Substitutions in an antibody Fv against a DUF2795 protein

The target is a DUF2795 domain-containing protein from Geodermatophilaceae.

Target sequence: MTTTRTQVLDHIEAAFGHGPVTSDEMREAALASGADQDVLFLLDALPDRQFTSPREIWPHLPDLPVGG

Starting Fv, with the heavy and light chains each numbered sequentially: VH: QVQLVQSGAEVKKPGASVKVSCKGSGYNFAYNVLHWVRQAPGQRLEWIGEIAPKFDYIKYNQKFKGRVTLTVDISASTAYMELSSLRSEDTAVYYCAREGTDTTGPYGLGIWGQGTLVTVSS VL: DVVMTQSPLSLPVTPGEPASISCRSSQSLLVGNGRSSLNWYLQKPGQSPQLLIYGASNRASGVPDRFSGSGSGTDFTLKISRVEAEDVGVYYCMQSLSFPFTFGQGTKVEIK

Modelled complex:
């Protein structure tokens, strides 16, 4: 089973509702959303900074399939 | 070995444009974020922007919005920074730098080009 | 923009002695989980900057253990336990929490 970009997005997109978020804030949102350890592990690889939209994370992660 | 090699020094007149190249080797150019930073004589480093080649993602320092354009040629593993409407205060050394990831480490700007001096004088 | 302020701006040292450089940010650099988005760079004479410390306290690969970073939030310190001749140059702190990323003024470390 391979983690996809869509699976990651489903767990973090809502975190951006009030502006930029850090990798730690994304991880907390994903945890609260019920993300599994594979998603949480990927989010741990993000650099320590604010992100202004979900699409900004992909350059910092392994190449993931897009998914359905 | 991981390397960033920049184009040579340039002398320009006010109002002209300059395009600095940065060729990456020894790593997957398309998948790594590349930053541009400059340093005017005797001054602090100044961040210009970043580009992620494969992801069509660019972020600019608003100080340079409208004057700077970041582009890449993935097939040539080369990034470009073009600065237009040059002024004397744009005289600086321009650097490209690669941001590290969990797998390429370290986080931060760990690999730097040798710098390109751009001199703007009448 | 987040303003980064270093002190001192000039730091003459004798080899073998310790050195300490302060960096303050105009905003908190906390990312959560106790980490701060603060990096340290050294620019040796005639060279490009090189990364020393990321995340306030993590040494980059190949950086000697005489270099250490500490601090959190808005106040950070870079320490060199015993300065060597090869450590001369200008040290910069940089915040990478929010755009635009910004650097301190630099601290010039030189042998007296």
């Amino acid at each position: 089973m391979t983690t996809t970009r869509t699976q990651v997005l489903d767990h973090i997109e809502a975190a951006f509702g009030h502006g930029p978020v850090t990798s730690d804030e994304m991880r907390e949102a994903a945890l609260a959303s019920g993300a599994d350890q594979d998603v949480l592990f990927l989010l741990d690889a993000l650099p320590d900074r604010q992100f202004t939209s979900p699409r900004e994370i992909w350059p910092h992660l392994p190449d993931l399939p897009v998914g359905g | 070995q991981v390397q960033l090699v920049q184009s040579g020094a340039e002398v320009k007149k006010p109002g002209a444009s300059v395009k600095v190249s940065c060729k990456g080797s020894g790593y997957n150019f398309a998948y790594n974020v590349l930053h541009w930073v400059r340093q005017a004589p005797g001054q602090r480093l100044e961040w210009i922007g970043e580009i992620a080649p494969k992801f069509d993602y660019i972020k600019y320092n608003q100080k340079f919005k409208g004057r700077v354009t970041l582009t890449v040629d993935i097939s040539a593993s080369t990034a470009y920074m073009e600065l237009s409407s040059l002024r004397s205060e744009d005289t600086a050394v321009y650097y490209c730098a690669r941001e590290g990831t969990d797998t390429t480490g370290p986080y931060g700007l760990g690999i730097w080009g040798q710098g390109t001096l751009v001199t703007v004088s009448s | 923009d987040v303003v980064m302020t270093q002190s001192p701006l000039s730091l003459p040292v004798t080899p073998g002695e310790p050195a300490s450089i302060s960096c303050r940010s105009s905003q908190s650099l906390l990312v959560g989980n106790g980490r701060s988005s603060l990096n340290w760079y050294l620019q040796k004479p005639g060279q490009s900057p090189q990364l020393l410390i990321y995340g306030a306290s993590n040494r980059a690969s190949g950086v000697p253990d005489r270099f250490s970073g500490s601090g959190s939030g808005t106040d950070f310190t870079l320490k060199i336990s015993r300065v060597e001749a090869e450590d001369v140059g200008v040290y910069y702190c940089m915040q990478s929490l929010s755009f635009p990323f910004t650097f301190g003024q630099g601290t010039k470390v030189e042998i007296k």

All structures and binding outcomes here are predictions, with no affinity measurements behind them.

What happens with leucine in place of heavy Glu99 and tyrosine in place of light Val31?

Prediction: Computed binding goes down, so the starting design remains the parent, the best design so far. In it, heavy Glu99 grazes target Pro47, Arg49 and His60, while light Val31 rests against target Thr22 and Asp48 and hydrogen-bonds to Thr22 through its backbone. The mutant cannot be placed reliably on the target. Tyrosine may be too bulky, or the acid near Arg49 may be missed.

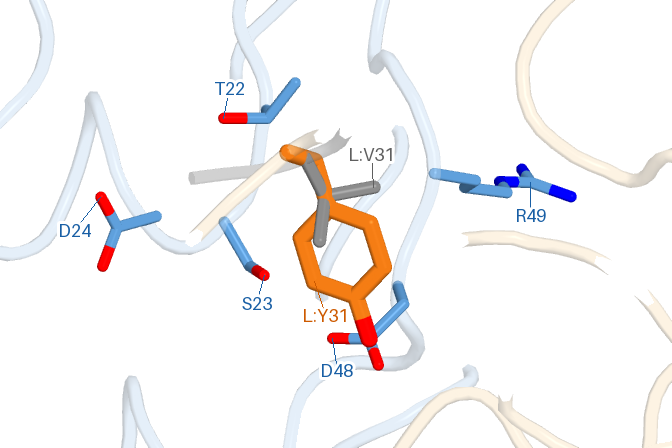
Tyrosine (orange) in place of light Val31 (gray), laid onto the parent's pose, with target Thr22, Ser23, Asp24, Asp48 and Arg49 (blue). Throughout, dashed lines are the polar contacts of just the one model drawn; the text follows the consensus of the predictions, so the two can differ.

How does the Fv fare with proline in place of heavy Gly105 and lysine in place of light Asn33?

Prediction: Computed binding holds about steady, and the parent is kept. Neither residue at heavy 105 keeps contact with the target. Light Asn33 brushes target Asp24, whereas the lysine sits near the like charge of target Arg27. Light Arg35 gains a salt bridge to Asp24, perhaps offsetting contacts that the heavy chain loses at target Ala45 and Pro59.

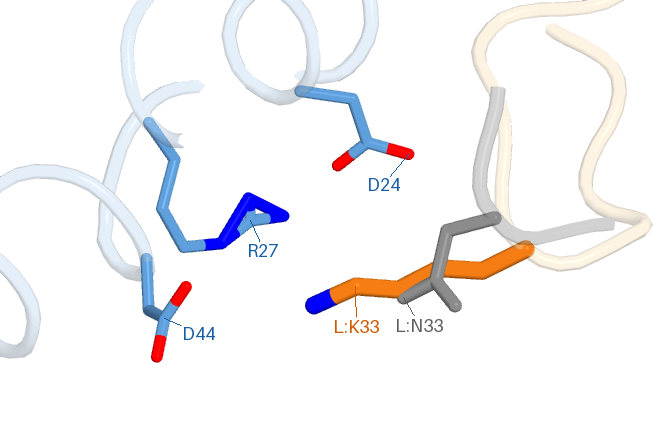
Lysine in place of light Asn33, with target Asp24, Arg27 and Asp44.

What comes of threonine in place of heavy Val33, together with tyrosine in place of light Val31?

Prediction: The pair sends computed binding down and is set aside. Heavy Val33 lies against target Pro59 in the parent, and light Val31 against target Thr22 and Asp48; the mutant's contacts are uncertain. Both mutants with this tyrosine lose ground, which casts suspicion on it, though neither tests it alone.

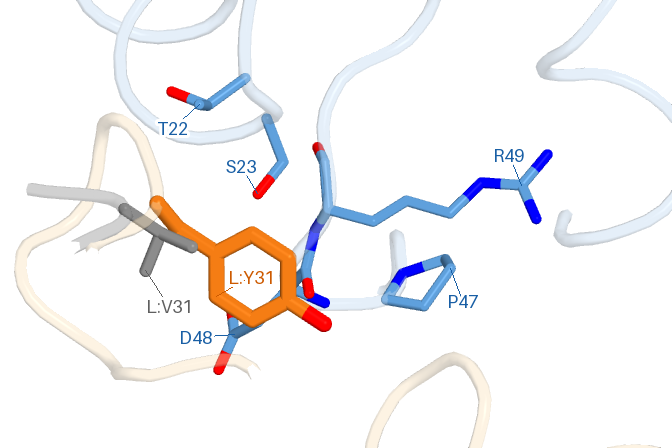
Tyrosine in place of light Val31, laid onto the parent's pose, with target Thr22, Ser23, Pro47, Asp48 and Arg49.

What does serine in place of light Val31 do by itself?

Prediction: Computed binding goes down, and valine stays. No dependable complex emerges. Serine could in principle make the same backbone hydrogen bond to target Thr22, so the likely loss is the fit of valine's branched, nonpolar side chain against target Thr22 and Asp48.

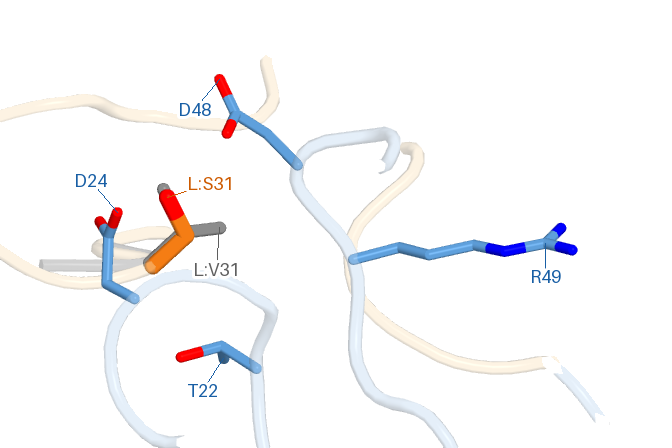
Serine in place of light Val31, with target Thr22, Asp24, Asp48 and Arg49.

What is the effect of asparagine in place of light Leu97, in CDR-L3?

Prediction: This substitution takes computed binding down and is dropped. Leucine lies along target Arg49 and Gln50, and its backbone hydrogen-bonds to that of Gln50. The mutant's placement is unclear, but a polar amide probably covers the carbon stems of those long side chains less well.

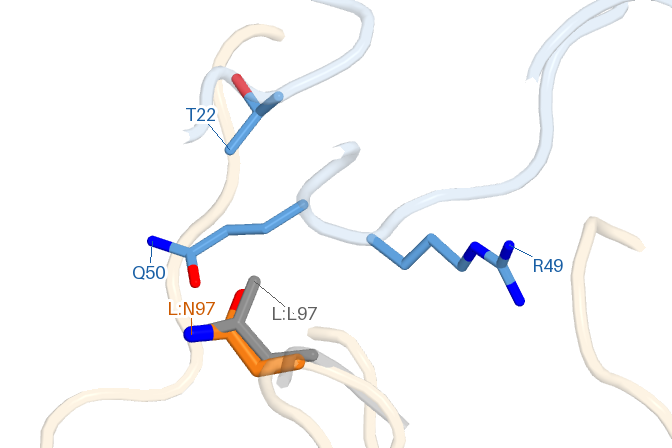
Asparagine in place of light Leu97, laid onto the parent's pose, with target Thr22, Arg49 and Gln50.

What about tyrosine in place of both heavy Thr101 and light Ser96?

Prediction: There is little change in computed binding, and the parent stands. Heavy Thr101 skims target Pro59 and His60, and its replacement finds no lasting partner. Light Tyr96 settles against target Asp48, which serine hardly reaches. That gain may be cancelled by the loss of heavy-chain contacts with target Ala45 and of the hydrogen bond from light Val31 to target Thr22.

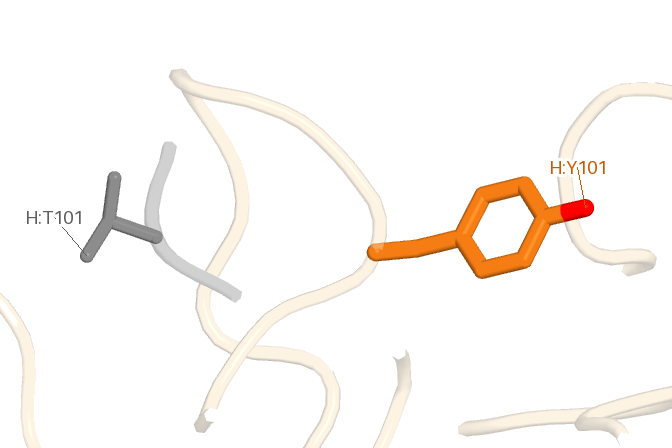
Tyrosine in place of heavy Thr101, with the parent laid onto the mutant's pose and no target residue near enough to draw.

What follows from tyrosine in place of light Arg35 and aspartate in place of light Ser98?

Prediction: Computed binding goes down sharply, and neither is kept. In the parent, light Arg35 leans on target Asp48 and forms a salt bridge with it, while light Ser98 only grazes target Gln50. The mutant has no trustworthy pose. Removing a positive charge and adding a negative one plausibly suits this acidic target poorly.

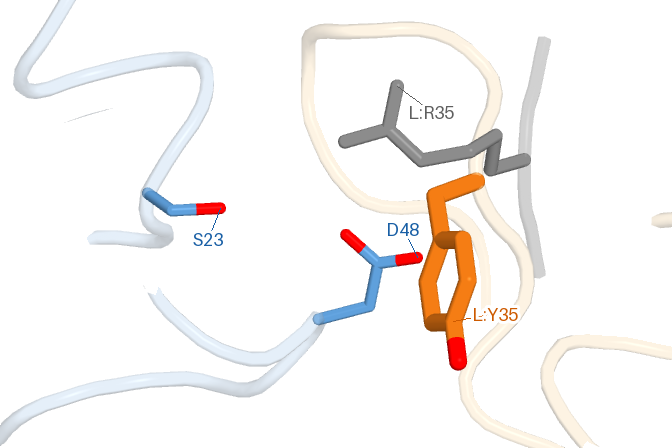
Tyrosine in place of light Arg35, laid onto the parent's pose, with target Ser23 and Asp48.

How does glutamate in place of heavy Phe55, in CDR-H2, compare?

Prediction: Computed binding goes up, and this mutant becomes the parent. Glutamate retains phenylalanine's packing against target Trp58 and Pro59 and adds a salt bridge to target Arg5. Heavy Tyr57 now reaches Pro59 too, though light Arg35 loses its packing against target Asp48. The new charge pair appears to outweigh any repulsion from nearby target Asp63.

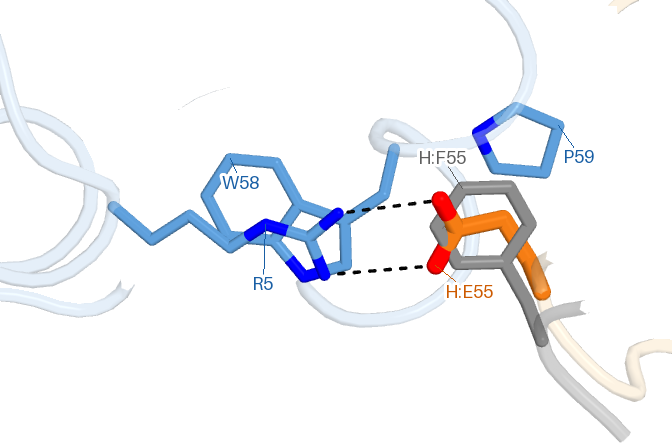
Glutamate in place of heavy Phe55, with target Arg5, Trp58 and Pro59.

On this parent, what does glutamine in place of light Leu97 do?

Prediction: It drives computed binding far down, so leucine stays. Leucine's contacts with target Arg49 and Gln50 give way to a complex too uncertain to interpret. Glutamine is longer than asparagine, yet both fall short, suggesting that the position needs nonpolar character more than reach.

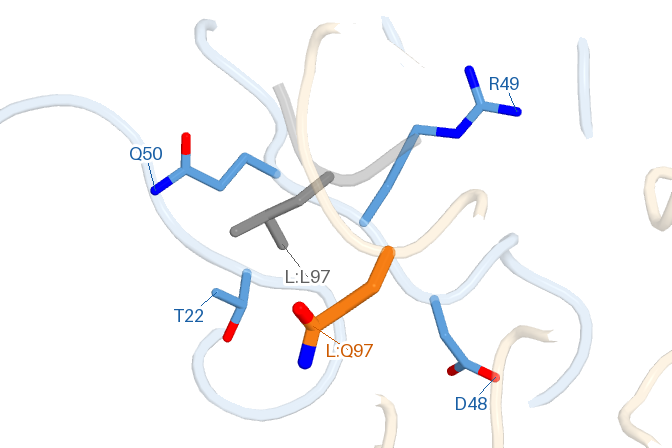
Glutamine in place of light Leu97, with target Thr22, Asp48, Arg49 and Gln50.

What results from tyrosine in place of heavy Lys54 and histidine in place of light Gly32?

Prediction: Computed binding stays about level, and neither is carried forward. Heavy Lys54 forms a salt bridge with target Asp63, whereas tyrosine merely brushes target Pro62. Light Gly32 scarcely meets target Asp24, while histidine packs and hydrogen-bonds with both Asp24 and target Glu28. Light Val31, however, loses its bond to target Thr22. The gains and losses seem to balance.

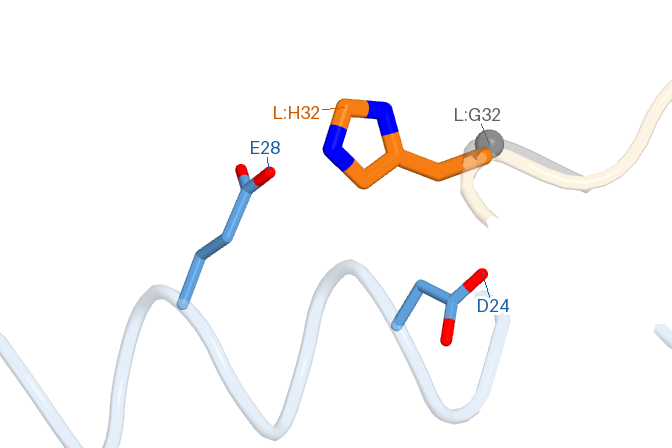
Histidine in place of light Gly32, with target Asp24 and Glu28.

What happens with histidine in place of heavy Lys54 and lysine in place of light Asn33?

Prediction: Together they move computed binding up, giving a new parent. Heavy His54 trades the salt bridge to target Asp63 for packing against target Pro59. Light Lys33 gives up asparagine's hydrogen bond and packing with target Asp24 and lies near positively charged target Arg27, while light Arg35 gains a salt bridge to Asp24. These mixed changes do not clearly explain the result, and neither substitution can be credited alone.

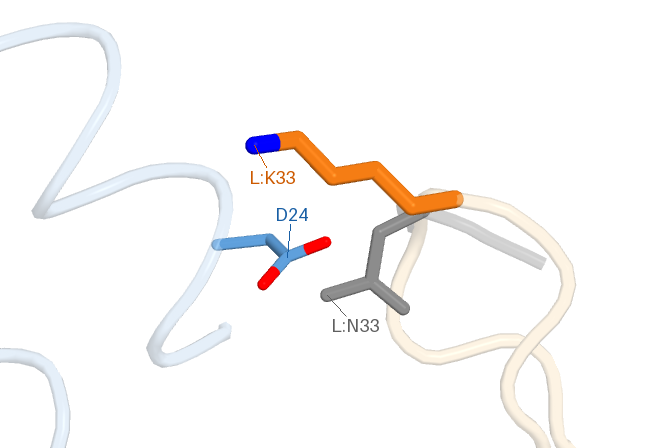
Lysine in place of light Asn33, with target Asp24.

How does the Fv respond to lysine in place of heavy Glu50 and isoleucine in place of light Phe99?

Prediction: Computed binding goes down steeply, and the parent is retained. Both original residues meet target Arg49, the glutamate through a salt bridge and the phenylalanine through packing. The mutant finds no convincing position. Facing arginine with another positive charge is a likely cause, although losing the aromatic ring may contribute.

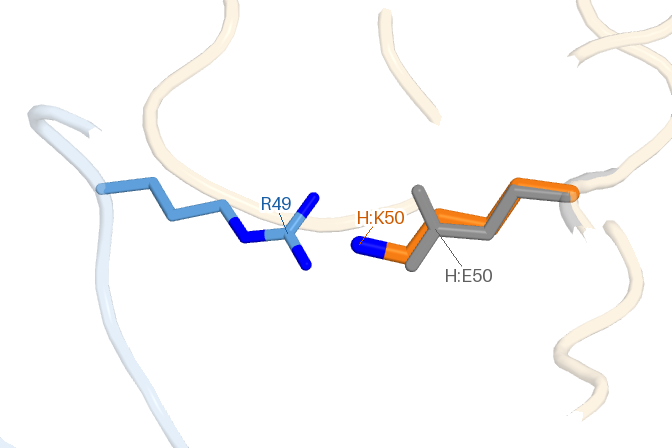
Lysine in place of heavy Glu50, laid onto the parent's pose, with target Arg49.

What about asparagine in place of light Arg35, with aspartate in place of light Ser96?

Prediction: With this pair, computed binding goes a long way down, and both are discarded. The parent's light Arg35 bridges to target Asp24 and Asp48, and light Ser96 just reaches target Asp48 and Arg49. The new contacts cannot be read with confidence, but asparagine cannot form those salt bridges, and the added aspartate may repel Asp48.

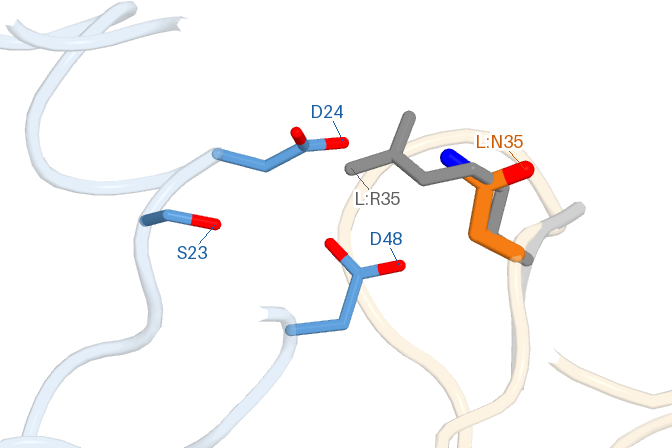
Asparagine in place of light Arg35, laid onto the parent's pose, with target Ser23, Asp24 and Asp48.

What is the effect of asparagine in place of heavy Pro106, in CDR-H3?

Prediction: Computed binding is essentially unchanged, so proline remains. It has no stable contact with the target, and asparagine only skims target Asp44, Leu46, Pro47 and Asp48. Such glancing contacts apparently add little.

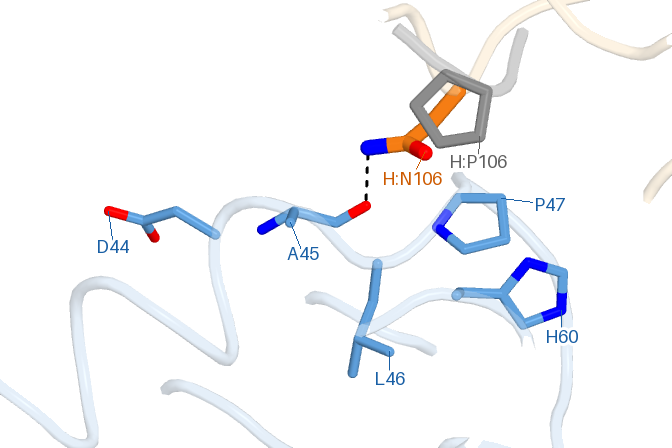
Asparagine in place of heavy Pro106, with target Asp44, Ala45, Leu46, Pro47 and His60.

What comes of arginine in place of both heavy His54 and heavy Asp102?

Prediction: Computed binding goes up, and both arginines join the parent. Where histidine rests on target Pro59, heavy Arg54 forms a salt bridge with target Asp63 and hydrogen-bonds to the backbone of target Trp58 and Leu61, despite the like charge of target Arg5 nearby. Heavy Asp102 has no steady partner, but Arg102 lies against target Phe41 and Ala45 and bonds to the Phe41 backbone. Heavy Tyr107 also regains its hydrogen bond to Ala45. Arginine's reach and multiple hydrogen-bond donors probably suit both sites, though their shares cannot be separated.

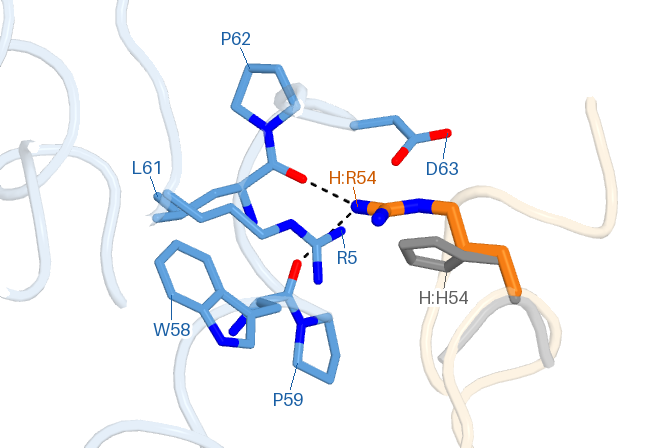
Arginine in place of heavy His54, with target Arg5, Trp58, Pro59, Leu61, Pro62 and Asp63.

What follows from glutamate in place of heavy Thr101 and asparagine in place of light Lys33?

Prediction: The combination brings computed binding down and is not adopted. Neither residue at heavy 101 holds on to the target. In this parent, light Lys33 forms a salt bridge with target Glu28, which asparagine exchanges for a hydrogen bond to target Asp24. Heavy Arg102 also loses its contacts with target Phe41 and Ala45. Either loss could contribute.

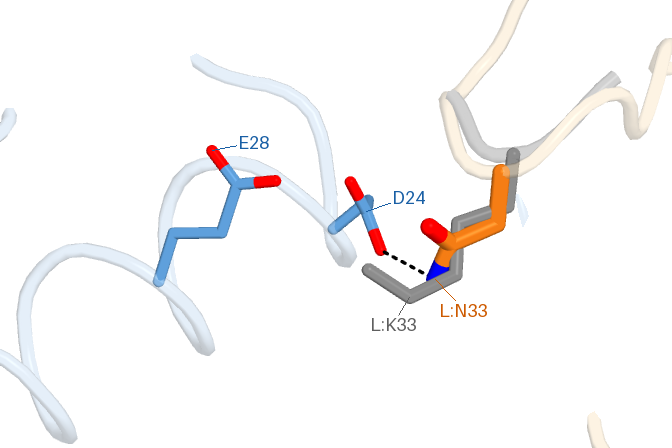
Asparagine in place of light Lys33, with target Asp24 and Glu28.

How does the Fv fare with histidine in place of light Val31 and aspartate in place of light Phe101?

Prediction: Computed binding goes down by a wide margin, and the parent stays. Histidine still touches target Thr22 and Asp48, but hydrogen-bonds to Asp48 instead of Thr22. Aspartate replaces phenylalanine's packing against target Arg49 with a salt bridge. Meanwhile, heavy Arg54 loses its bond to target Trp58 and its packing against target Asp63. The contacts only partly explain so large a fall; the new polar pairs may not repay the lost nonpolar packing.

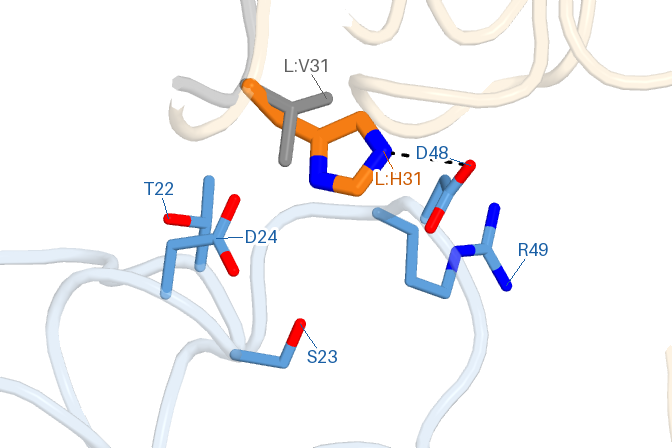
Histidine in place of light Val31, with target Thr22, Ser23, Asp24, Asp48 and Arg49.

The best design of the series carries arginine in place of heavy Lys54, glutamate in place of heavy Phe55, arginine in place of heavy Asp102 and lysine in place of light Asn33. Its computed binding is far above that of the starting Fv, and its interface is modelled with moderate confidence.

Its sequence: VH: QVQLVQSGAEVKKPGASVKVSCKGSGYNFAYNVLHWVRQAPGQRLEWIGEIAPREDYIKYNQKFKGRVTLTVDISASTAYMELSSLRSEDTAVYYCAREGTRTTGPYGLGIWGQGTLVTVSS VL: DVVMTQSPLSLPVTPGEPASISCRSSQSLLVGKGRSSLNWYLQKPGQSPQLLIYGASNRASGVPDRFSGSGSGTDFTLKISRVEAEDVGVYYCMQSLSFPFTFGQGTKVEIK

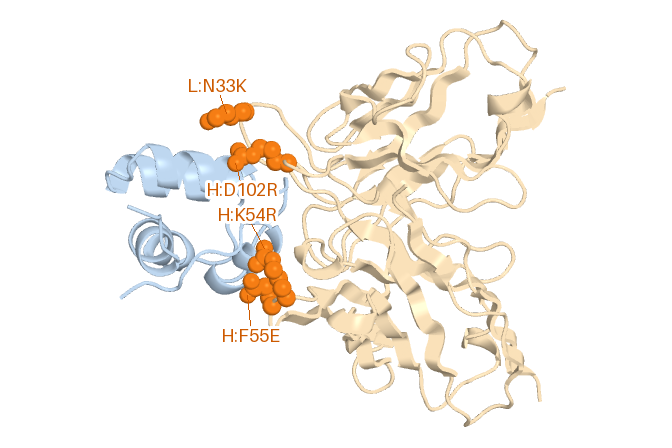
The whole final complex, with the target pale blue, the Fv pale orange and side chains that differ from the start as orange spheres.

The predictions favor a binder that surrounds the target's Asp48, Arg49 and Gln50 loop with complementary charges and nonpolar packing. Acidic heavy Glu50 and Glu99 pair with target Arg49, while nonpolar light Leu97 and aromatic light Phe101 lie against it. Target Asp48 takes a positive charge from light Arg35 and a hydrogen bond to its backbone from light Ser37, with compact, nonpolar light Val31 fitting beside it and target Thr22.

Around that core, they favor an acid at heavy 55 for target Arg5, with heavy Tyr57 against target Glu56 and Pro59 and heavy Tyr107 at target Ala45 and Pro47. Long, positive side chains appear to suit heavy 54 near target Asp63, heavy 102 near the target Phe41 backbone and light 33 near target Glu28, though each is tested only in a pair.

The clearest things to avoid are serine at light 31 and polar amides at light 97, which lower computed binding on their own. Paired substitutions also argue against large rings at light 31, a positive charge at heavy 50, an acid at light 101 and the removal of light Arg35.